Recognition of ribosomal protein mL53 by a nanobody

An exposed β-strand poses a mixed chemical problem: its backbone offers hydrogen bonds in a fixed geometry, while its side chains can place charges right beside nonpolar surface. The site considered here, on the fungal large ribosomal subunit protein mL53, is such a strand, bordered by loops and a helix. All structures and effects on binding are computed predictions, not measurements.

Target sequence: MITRFLTEVNTKFNPFMRTAKTARNFLALLPPNARADGMKINAKMLPRFSKEPTTLELKFKDGKEMKLDLEKLKIRDVEEEVNRHSRLLARQEELSG

Starting nanobody sequence: QVQLVESGGALVQPGGSLRLSCAASGFTFGDSEMRWYRQAPGKEREWVAGISLDKGKISYEDSVKGRFTISRDDARNTVYLQMNSLKPEDTAVYYCAKDWKESRLVKVRYWGQGTQVTVSS

The two are predicted to dock like this:
């Protein structure tokens, strides 16, 4: 997963729900030095009986914000969405160099 | 690529008027909405007004109803915010935002850089 164009990651998940796996898997794919390199990472654990859905909000260096419904998206789908925009930004960076 | 550029912010006296512009480029077809937000110093960014690009549905935050008017010019790909009867409380950086759904499961928003409006007695 191409992560160098992400500036902010916000997620809420209920650890007692299956959909929390996708949120935790996404966080595990982030580079270990992400915060040191300036990425803002906010993860909020919801209470056991919360009915709030699992969400993932991403912010990219070009100002794009993306909100993904993790109730139905799987980690492979999330990676695909991130990579699609990151490849666009990588190509733009090459052409402007 | 979606790009939003706000303009028209200025210093104005209470009771005055300003017209803000938000020029959009890299437009994507679909259920796109344009919205104005504002952020006063030390406060969170708050919604002000919105307009649907395909249906012309318009909405306002209660404190600006009757004073502010959102409109669009499709030929120029531009959204406007006409602000009348300005008050010191309207002092803020004004941002436009473009919202659309890439799919039922993925929502996207772009922000402009903002334009400063100062209402000073």
């Amino acid at each position: 997963m191409i992560t160098r164009f992400l500036t902010e990651v916000n997620t809420k998940f209920n650890p007692f729900m299956r959909t929390a796996k996708t949120a935790r898997n996404f966080l595990a794919l982030l580079p270990p030095n992400a915060r040191a390199d300036g990425m803002k990472i906010n993860a909020k654990m919801l209470p056991r009986f919360s009915k709030e859905p699992t969400t993932l909000e991403l912010k990219f260096k070009d100002g794009k914000e993306m909100k993904l419904d993790l109730e139905k998206l799987k980690i492979r789908d999330v990676e695909e969405e991130v990579n699609r925009h990151s490849r666009l930004l990588a190509r733009q960076e090459e052409l402007s160099g | 690529q979606v790009q939003l550029v706000e303009s028209g912010g200025a210093l104005v006296q209470p009771g005055g008027s300003l017209r803000l512009s938000c020029a959009a480029s890299g437009f994507t077809f679909g259920d796109s909405e344009m919205r104005w937000y504002r952020q006063a110093p030390g406060k969170e960014r708050e919604w002000v007004a919105g307009i649907s690009l395909d249906k012309g549905k318009i909405s306002y935050e209660d404190s600006v109803k009757g004073r502010f008017t959102i409109s669009r010019d499709d030929a120029r790909n531009t959204v406007y915010l006409q602000m009348n009867s300005l008050k010191p409380e309207d002092t803020a950086v004004y941002y436009c935002a473009k919202d659309w759904k890439e799919s039922r499961l993925v929502k996207v928003r772009y922000w402009g850089q903002g334009t400063q409006v100062t209402v000073s007695s």

Residues are numbered sequentially along each chain, not by an antibody scheme. The binder lays its CDR3 loop along the strand, pairing the backbones of its L105, K107 and R109 with those of target D69, K67 and E65, respectively. Each mutant is made from, and compared with, the best design so far, called the baseline.

The Y110H mutant is predicted to engage the target about as strongly as the baseline does. The binder's tyrosine hydrogen-bonds to target D62 and rests against K64, whereas histidine simply touches D62. That hydrogen bond therefore seems dispensable, but the swap brings no clear gain and is not kept.

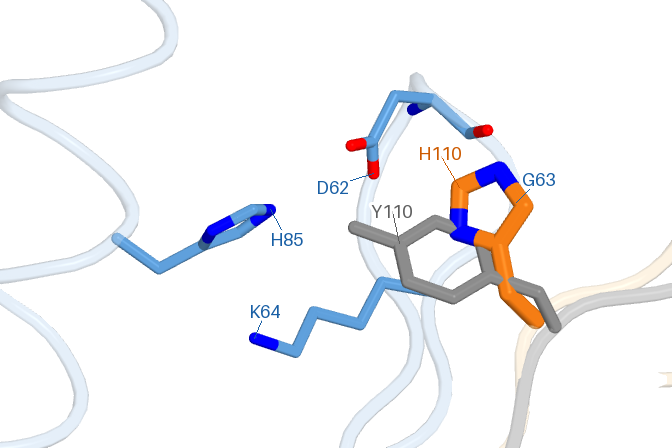
Y110H near target D62, G63, K64 and H85, with the old side chain gray, the new one orange and target residues blue. In every panel, a dashed line is a polar contact in that particular model; the text goes by what most predictions agree on, which may be fewer bonds.

The E102K/V106H mutant is modelled as a far weaker binder. In the baseline, binder E102 forms a salt bridge with target K64, and V106 lies against target M66 and E81. The mutant cannot be placed reliably. Charge reversal and a polar ring at a nonpolar contact are both plausible causes.

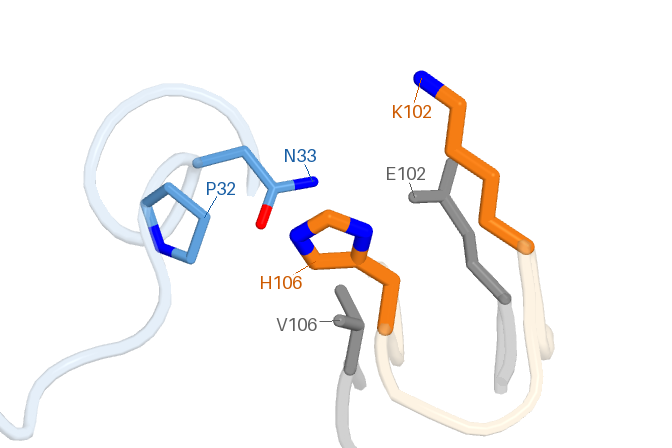
E102K/V106H with target P32 and N33, the old binder superimposed on the new pose.

Carrying E102I, the binder underperforms the baseline in predicted binding. Isoleucine removes a negative charge near target E81, but it cannot pair with target K64 either. A hydrophobic residue may suit these charged surroundings poorly, though the pose is too uncertain to tell.

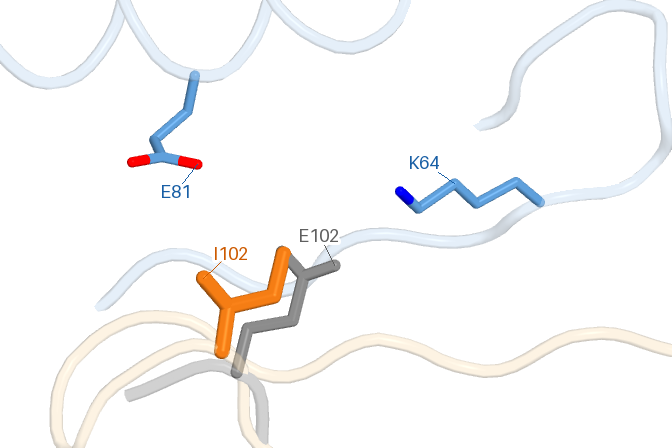
E102I with target K64 and E81.

Following L105P/V106I, the complex shows greatly impaired computed binding. Binder L105 pairs its backbone with target D69 and also touches K72 and L73. Proline lacks an amide hydrogen and restricts the backbone, so it could disrupt the pairing. No dependable pose emerges, however, and the extra bulk at binder position 106 may share the blame.

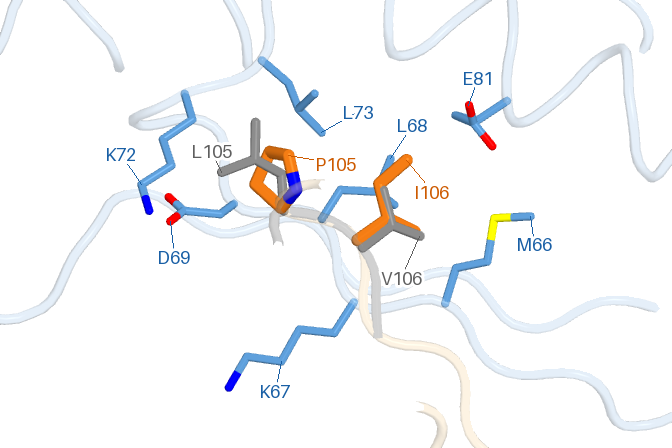
L105P/V106I with target M66, K67, L68, D69, K72, L73 and E81.

The K107T/V108A mutant is expected to engage the target much less strongly than the baseline. Binder K107 holds target K67 through the backbone, and V108 leans on target K64. Both new residues are shorter, yet could in principle still pair as a strand. With the mutant's placement unresolved, the contacts do not explain the loss.

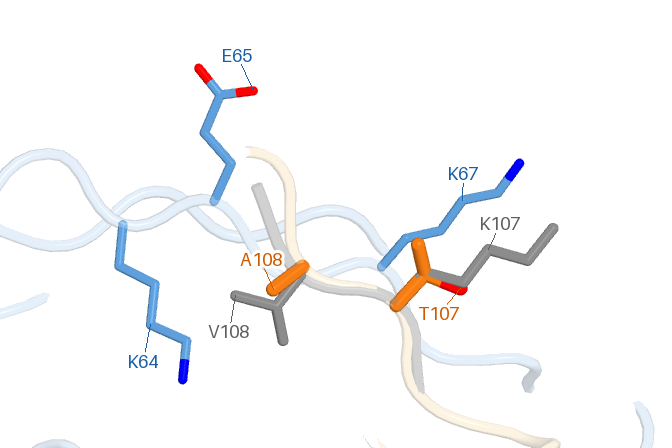
K107T/V108A with target K64, E65 and K67.

Built from the same baseline, V108E/R109N is by far the weaker binder in the prediction. It puts a carboxylate where valine meets target K64 and removes the charge of the arginine paired with target E65. No clear pose results. The more negative loop may be at fault, as may asparagine's low preference for strands.

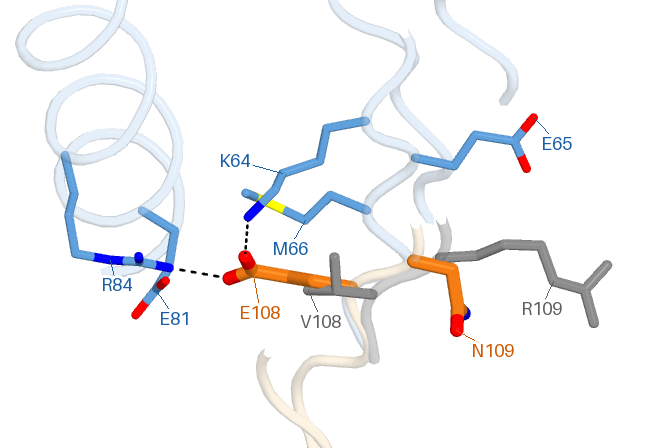
V108E/R109N with target K64, E65, M66, E81 and R84.

With V108M, the binder outperforms the baseline in modelled binding. Valine touches only target K64, while methionine extends across K64, E65 and M66. Binder W100 also comes against target K64, and binder E102 loses both its salt bridge and its proximity to target E81. An unbranched side chain may let the loop settle better, so the wider contact need not be the cause. This mutant becomes the baseline.

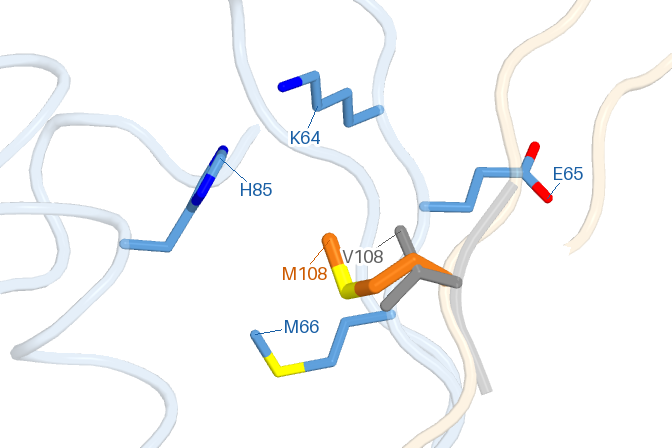
V108M with target K64, E65, M66 and H85.

After S103R, predicted binding is severely impaired. The serine, in CDR3, has no persistent contact with the target, and the arginine mutant takes up no trustworthy pose. A long cationic side chain is apparently hard to accommodate in this baseline, for reasons the contacts do not reveal.

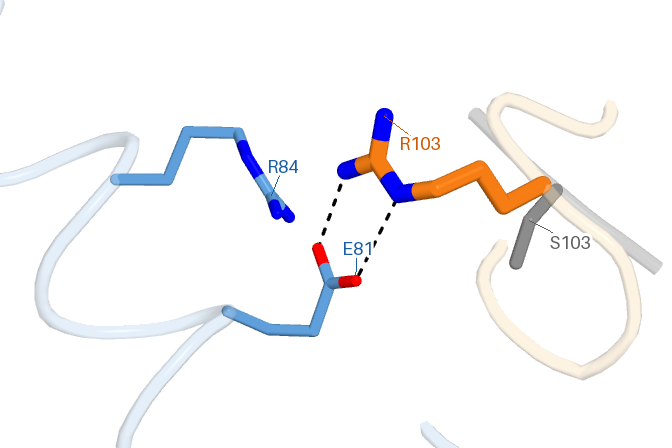
S103R with target E81 and R84.

The V106Y/K107D mutant is computed to engage the target far less strongly than the baseline. A large ring replaces the compact valine beside target M66 and E81, and the residue paired with target K67 changes sign. Crowding or altered electrostatics could be responsible, but the new contacts cannot be established.

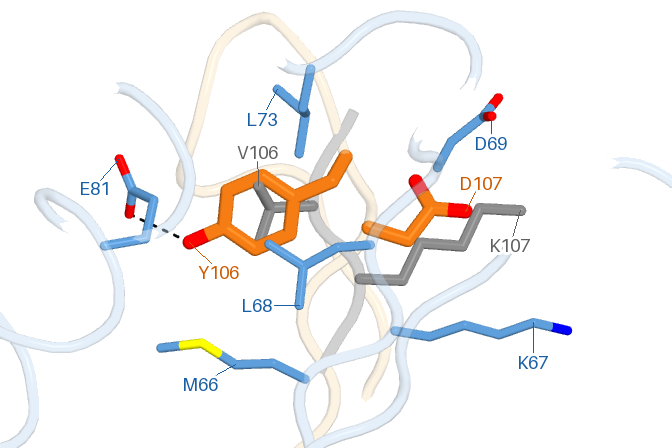
V106Y/K107D with target M66, K67, L68, D69, L73 and E81.

The R109Y/Y110L mutant is predicted to be much the weaker binder. In the baseline, binder R109 pairs with target E65 and sits near the like charge of K67, while Y110 now lies over target G63 and K64. Any relief of repulsion seems outweighed by other effects of the swaps, and the binding geometry becomes uncertain.

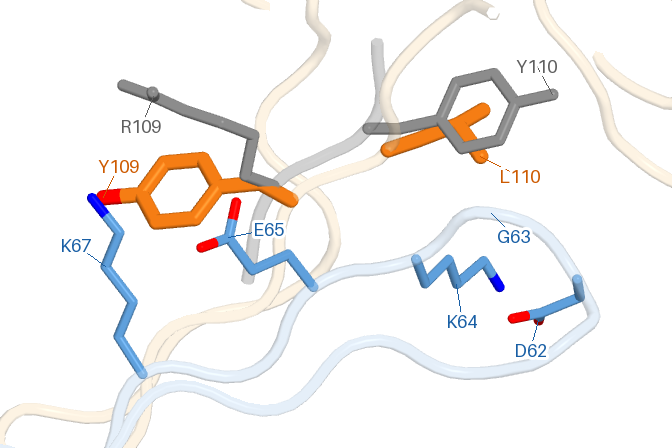
R109Y/Y110L with target D62, G63, K64, E65 and K67.

Carrying M108A, the binder roughly matches the baseline in computed binding. Alanine only grazes target K64, E65 and M66, but binder E102 regains its salt bridge to K64, and V106 shifts from target M66 to L68. Bulk at position 108 thus appears optional, which hints that K107T contributes to the loss in K107T/V108A. Methionine stays.

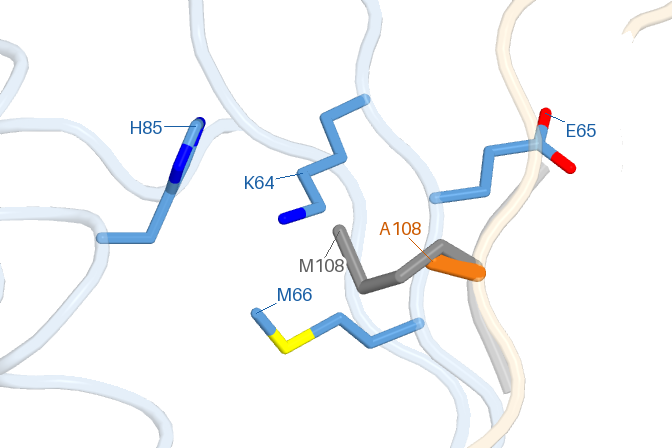
M108A with target K64, E65, M66 and H85.

Following V106T, the modelled complex shows greatly impaired binding. Threonine has nearly the shape of valine, with a hydroxyl in place of a methyl group. Although the mutant has no reliable pose, the likely inference is that the contact with target M66 and E81 needs a nonpolar group, since a hydroxyl is costly to strip of water.

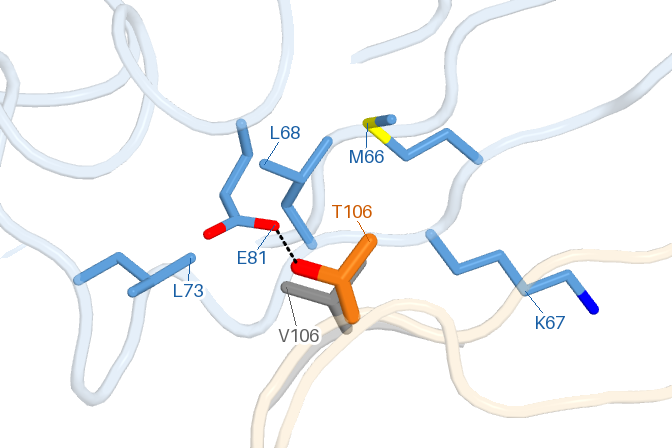
V106T with target M66, K67, L68, L73 and E81.

The R109E/Y110N mutant is expected to hold the target far less strongly than the baseline does. It places an acid opposite target E65 and takes away the ring covering target G63 and K64. Repulsion and lost packing could each contribute, and the binder finds no well-defined position.

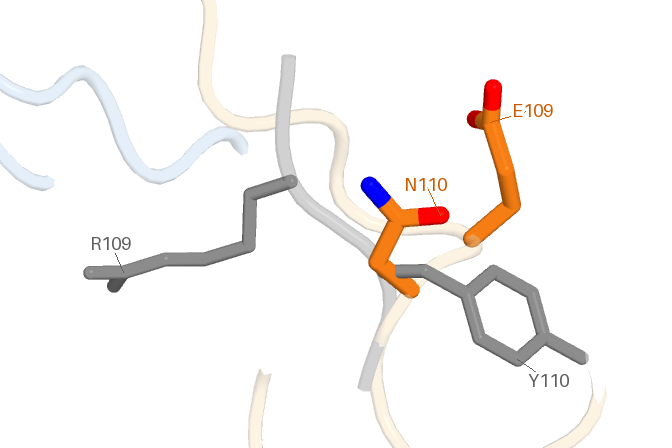
R109E/Y110N, the old binder superimposed on the new pose, with no target residue near enough to draw.

The R109Q/Y110K mutant is a weaker binder than the baseline in the prediction. Glutamine is neutral opposite target E65, while lysine brings a positive charge to where the ring meets target K64. The loss is smaller than with R109E/Y110N, but the doubtful pose leaves the reason open.

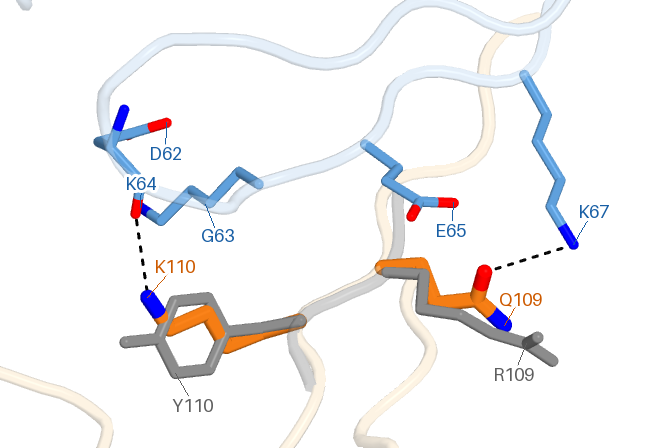
R109Q/Y110K with target D62, G63, K64, E65 and K67.

With S103R/Y110F, the binder is predicted to outperform the baseline. Where serine makes no lasting contact, R103 reaches the target helix, forming a salt bridge with E81 and lying against R84 despite their like charge. F110 keeps the ring on target G63 and K64, and V106 gains contact with target L68. Since S103R alone is strongly unfavorable, removing the tyrosine hydroxyl seems to change how the arginine is accommodated, though Y110F is not tested alone. Both swaps enter the baseline.

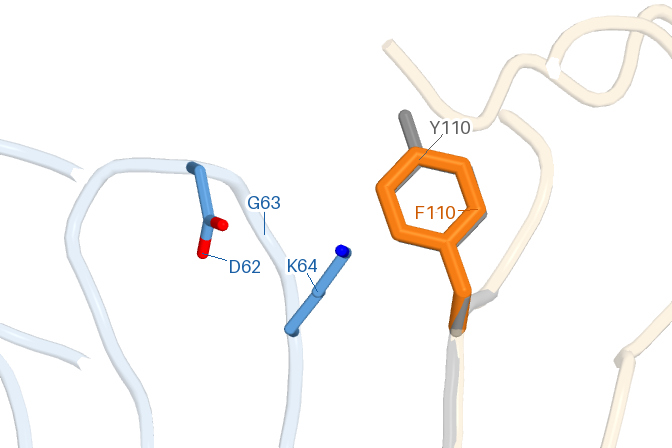
The Y110F swap with target D62, G63 and K64.

After W100Q, computed binding is sharply impaired. Binder W100, in CDR3, rests against target K64, and an indole is well suited to a lysine's hydrocarbon stem and charged tip. Glutamine offers no comparable surface, which may be why the mutant cannot be positioned with confidence.

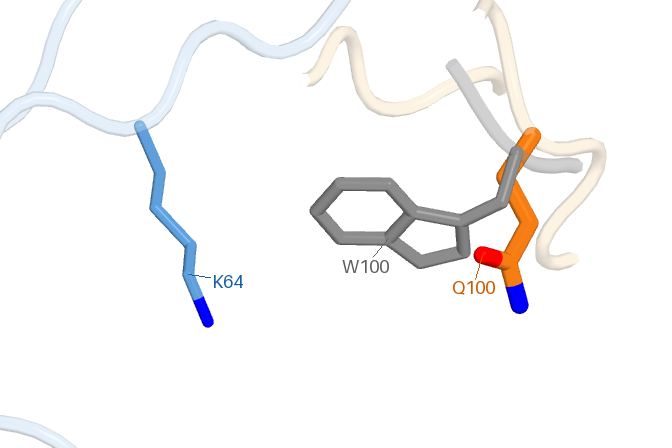
W100Q with target K64.

The F29N mutant is modelled as engaging the target more strongly than the baseline does. Position 29 lies in the binder's CDR1, and neither residue there touches the target consistently. The contacts do not explain the gain, though an indirect effect on loop conformation is possible. The swap is carried forward.

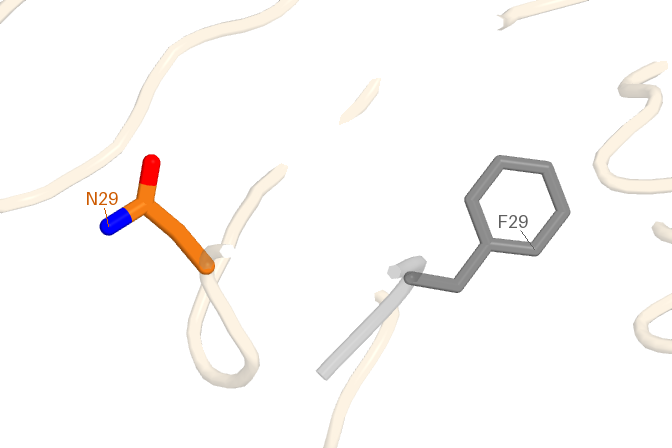
F29N, the old binder superimposed on the new pose, with no target residue near enough to draw.

Built from this baseline, R109Y is predicted to be a far weaker binder. Tyrosine keeps the backbone hydrogen bond to target E65 and replaces the like-charge approach to K67 with a packing contact, while binder framework residue V2 loses touch with target K64. The local changes look harmless and do not readily account for so large a loss.

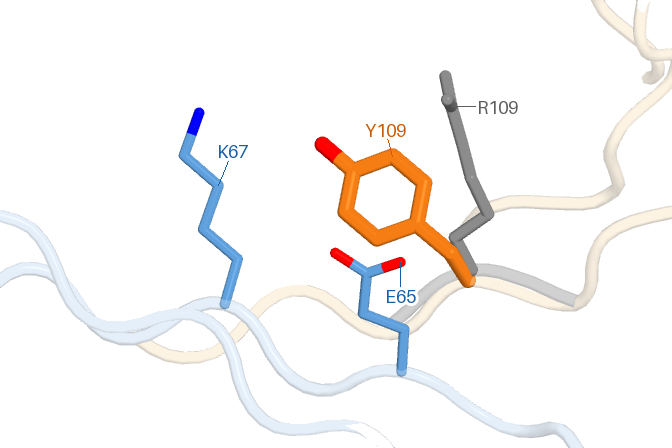
R109Y with target E65 and K67.

Carrying R109W, the binder falls far short of the baseline in predicted binding. Tryptophan likewise keeps the bond to target E65 and leans on K67, and binder W111 gains packing against E65. Both aromatic swaps fare badly despite intact pairing, suggesting that arginine's charge or flexibility matters near this acidic residue. Arginine stays.

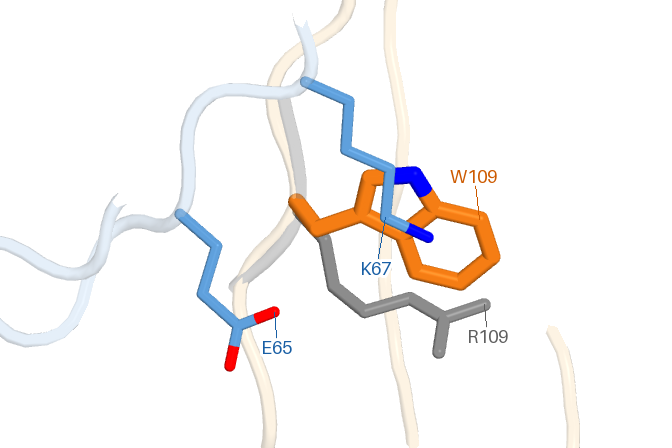
R109W with target E65 and K67.

The best design overall is F29N/S103R/V108M/Y110F. It is predicted to bind far better than the starting nanobody, and its interface is modelled with confidence.

Final sequence: QVQLVESGGALVQPGGSLRLSCAASGFTNGDSEMRWYRQAPGKEREWVAGISLDKGKISYEDSVKGRFTISRDDARNTVYLQMNSLKPEDTAVYYCAKDWKERRLVKMRFWGQGTQVTVSS

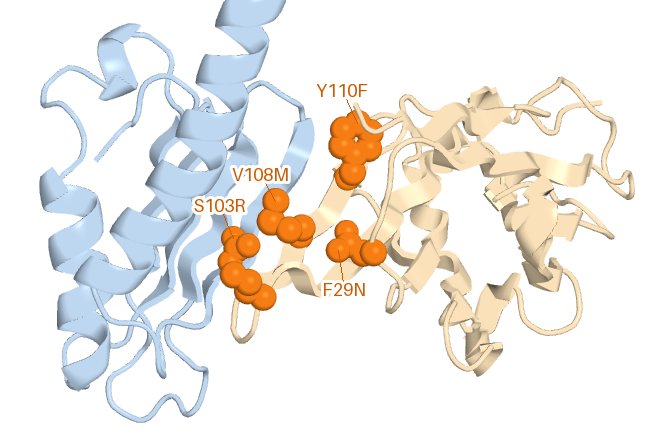
The whole final complex, with the target pale blue, the binder pale orange and side chains that differ from the start as orange spheres.

The predictions favor a binder whose CDR3 runs alongside the target strand, with the backbones of L105, K107 and R109 bonded to target D69, K67 and E65, and framework W111 also hydrogen-bonded to E65. Binder position 106 calls for a compact nonpolar side chain against target M66 and L68, and position 109 does best as arginine. Around target K64, the preferred residues are tryptophan at 100, a ring at 110 and methionine at 108, where alanine does about as well. Arginine at 103 can bridge to target E81, but is favored only in company with F110. Asparagine at 29 helps without direct contact.

The same predictions argue against threonine at binder position 106, aromatic residues at 109, glutamine at 100 and isoleucine at 102. Proline at 105, large rings at 106, replacements for K107 and acids along the paired strand are also suspect, although the evidence against them comes only from double swaps.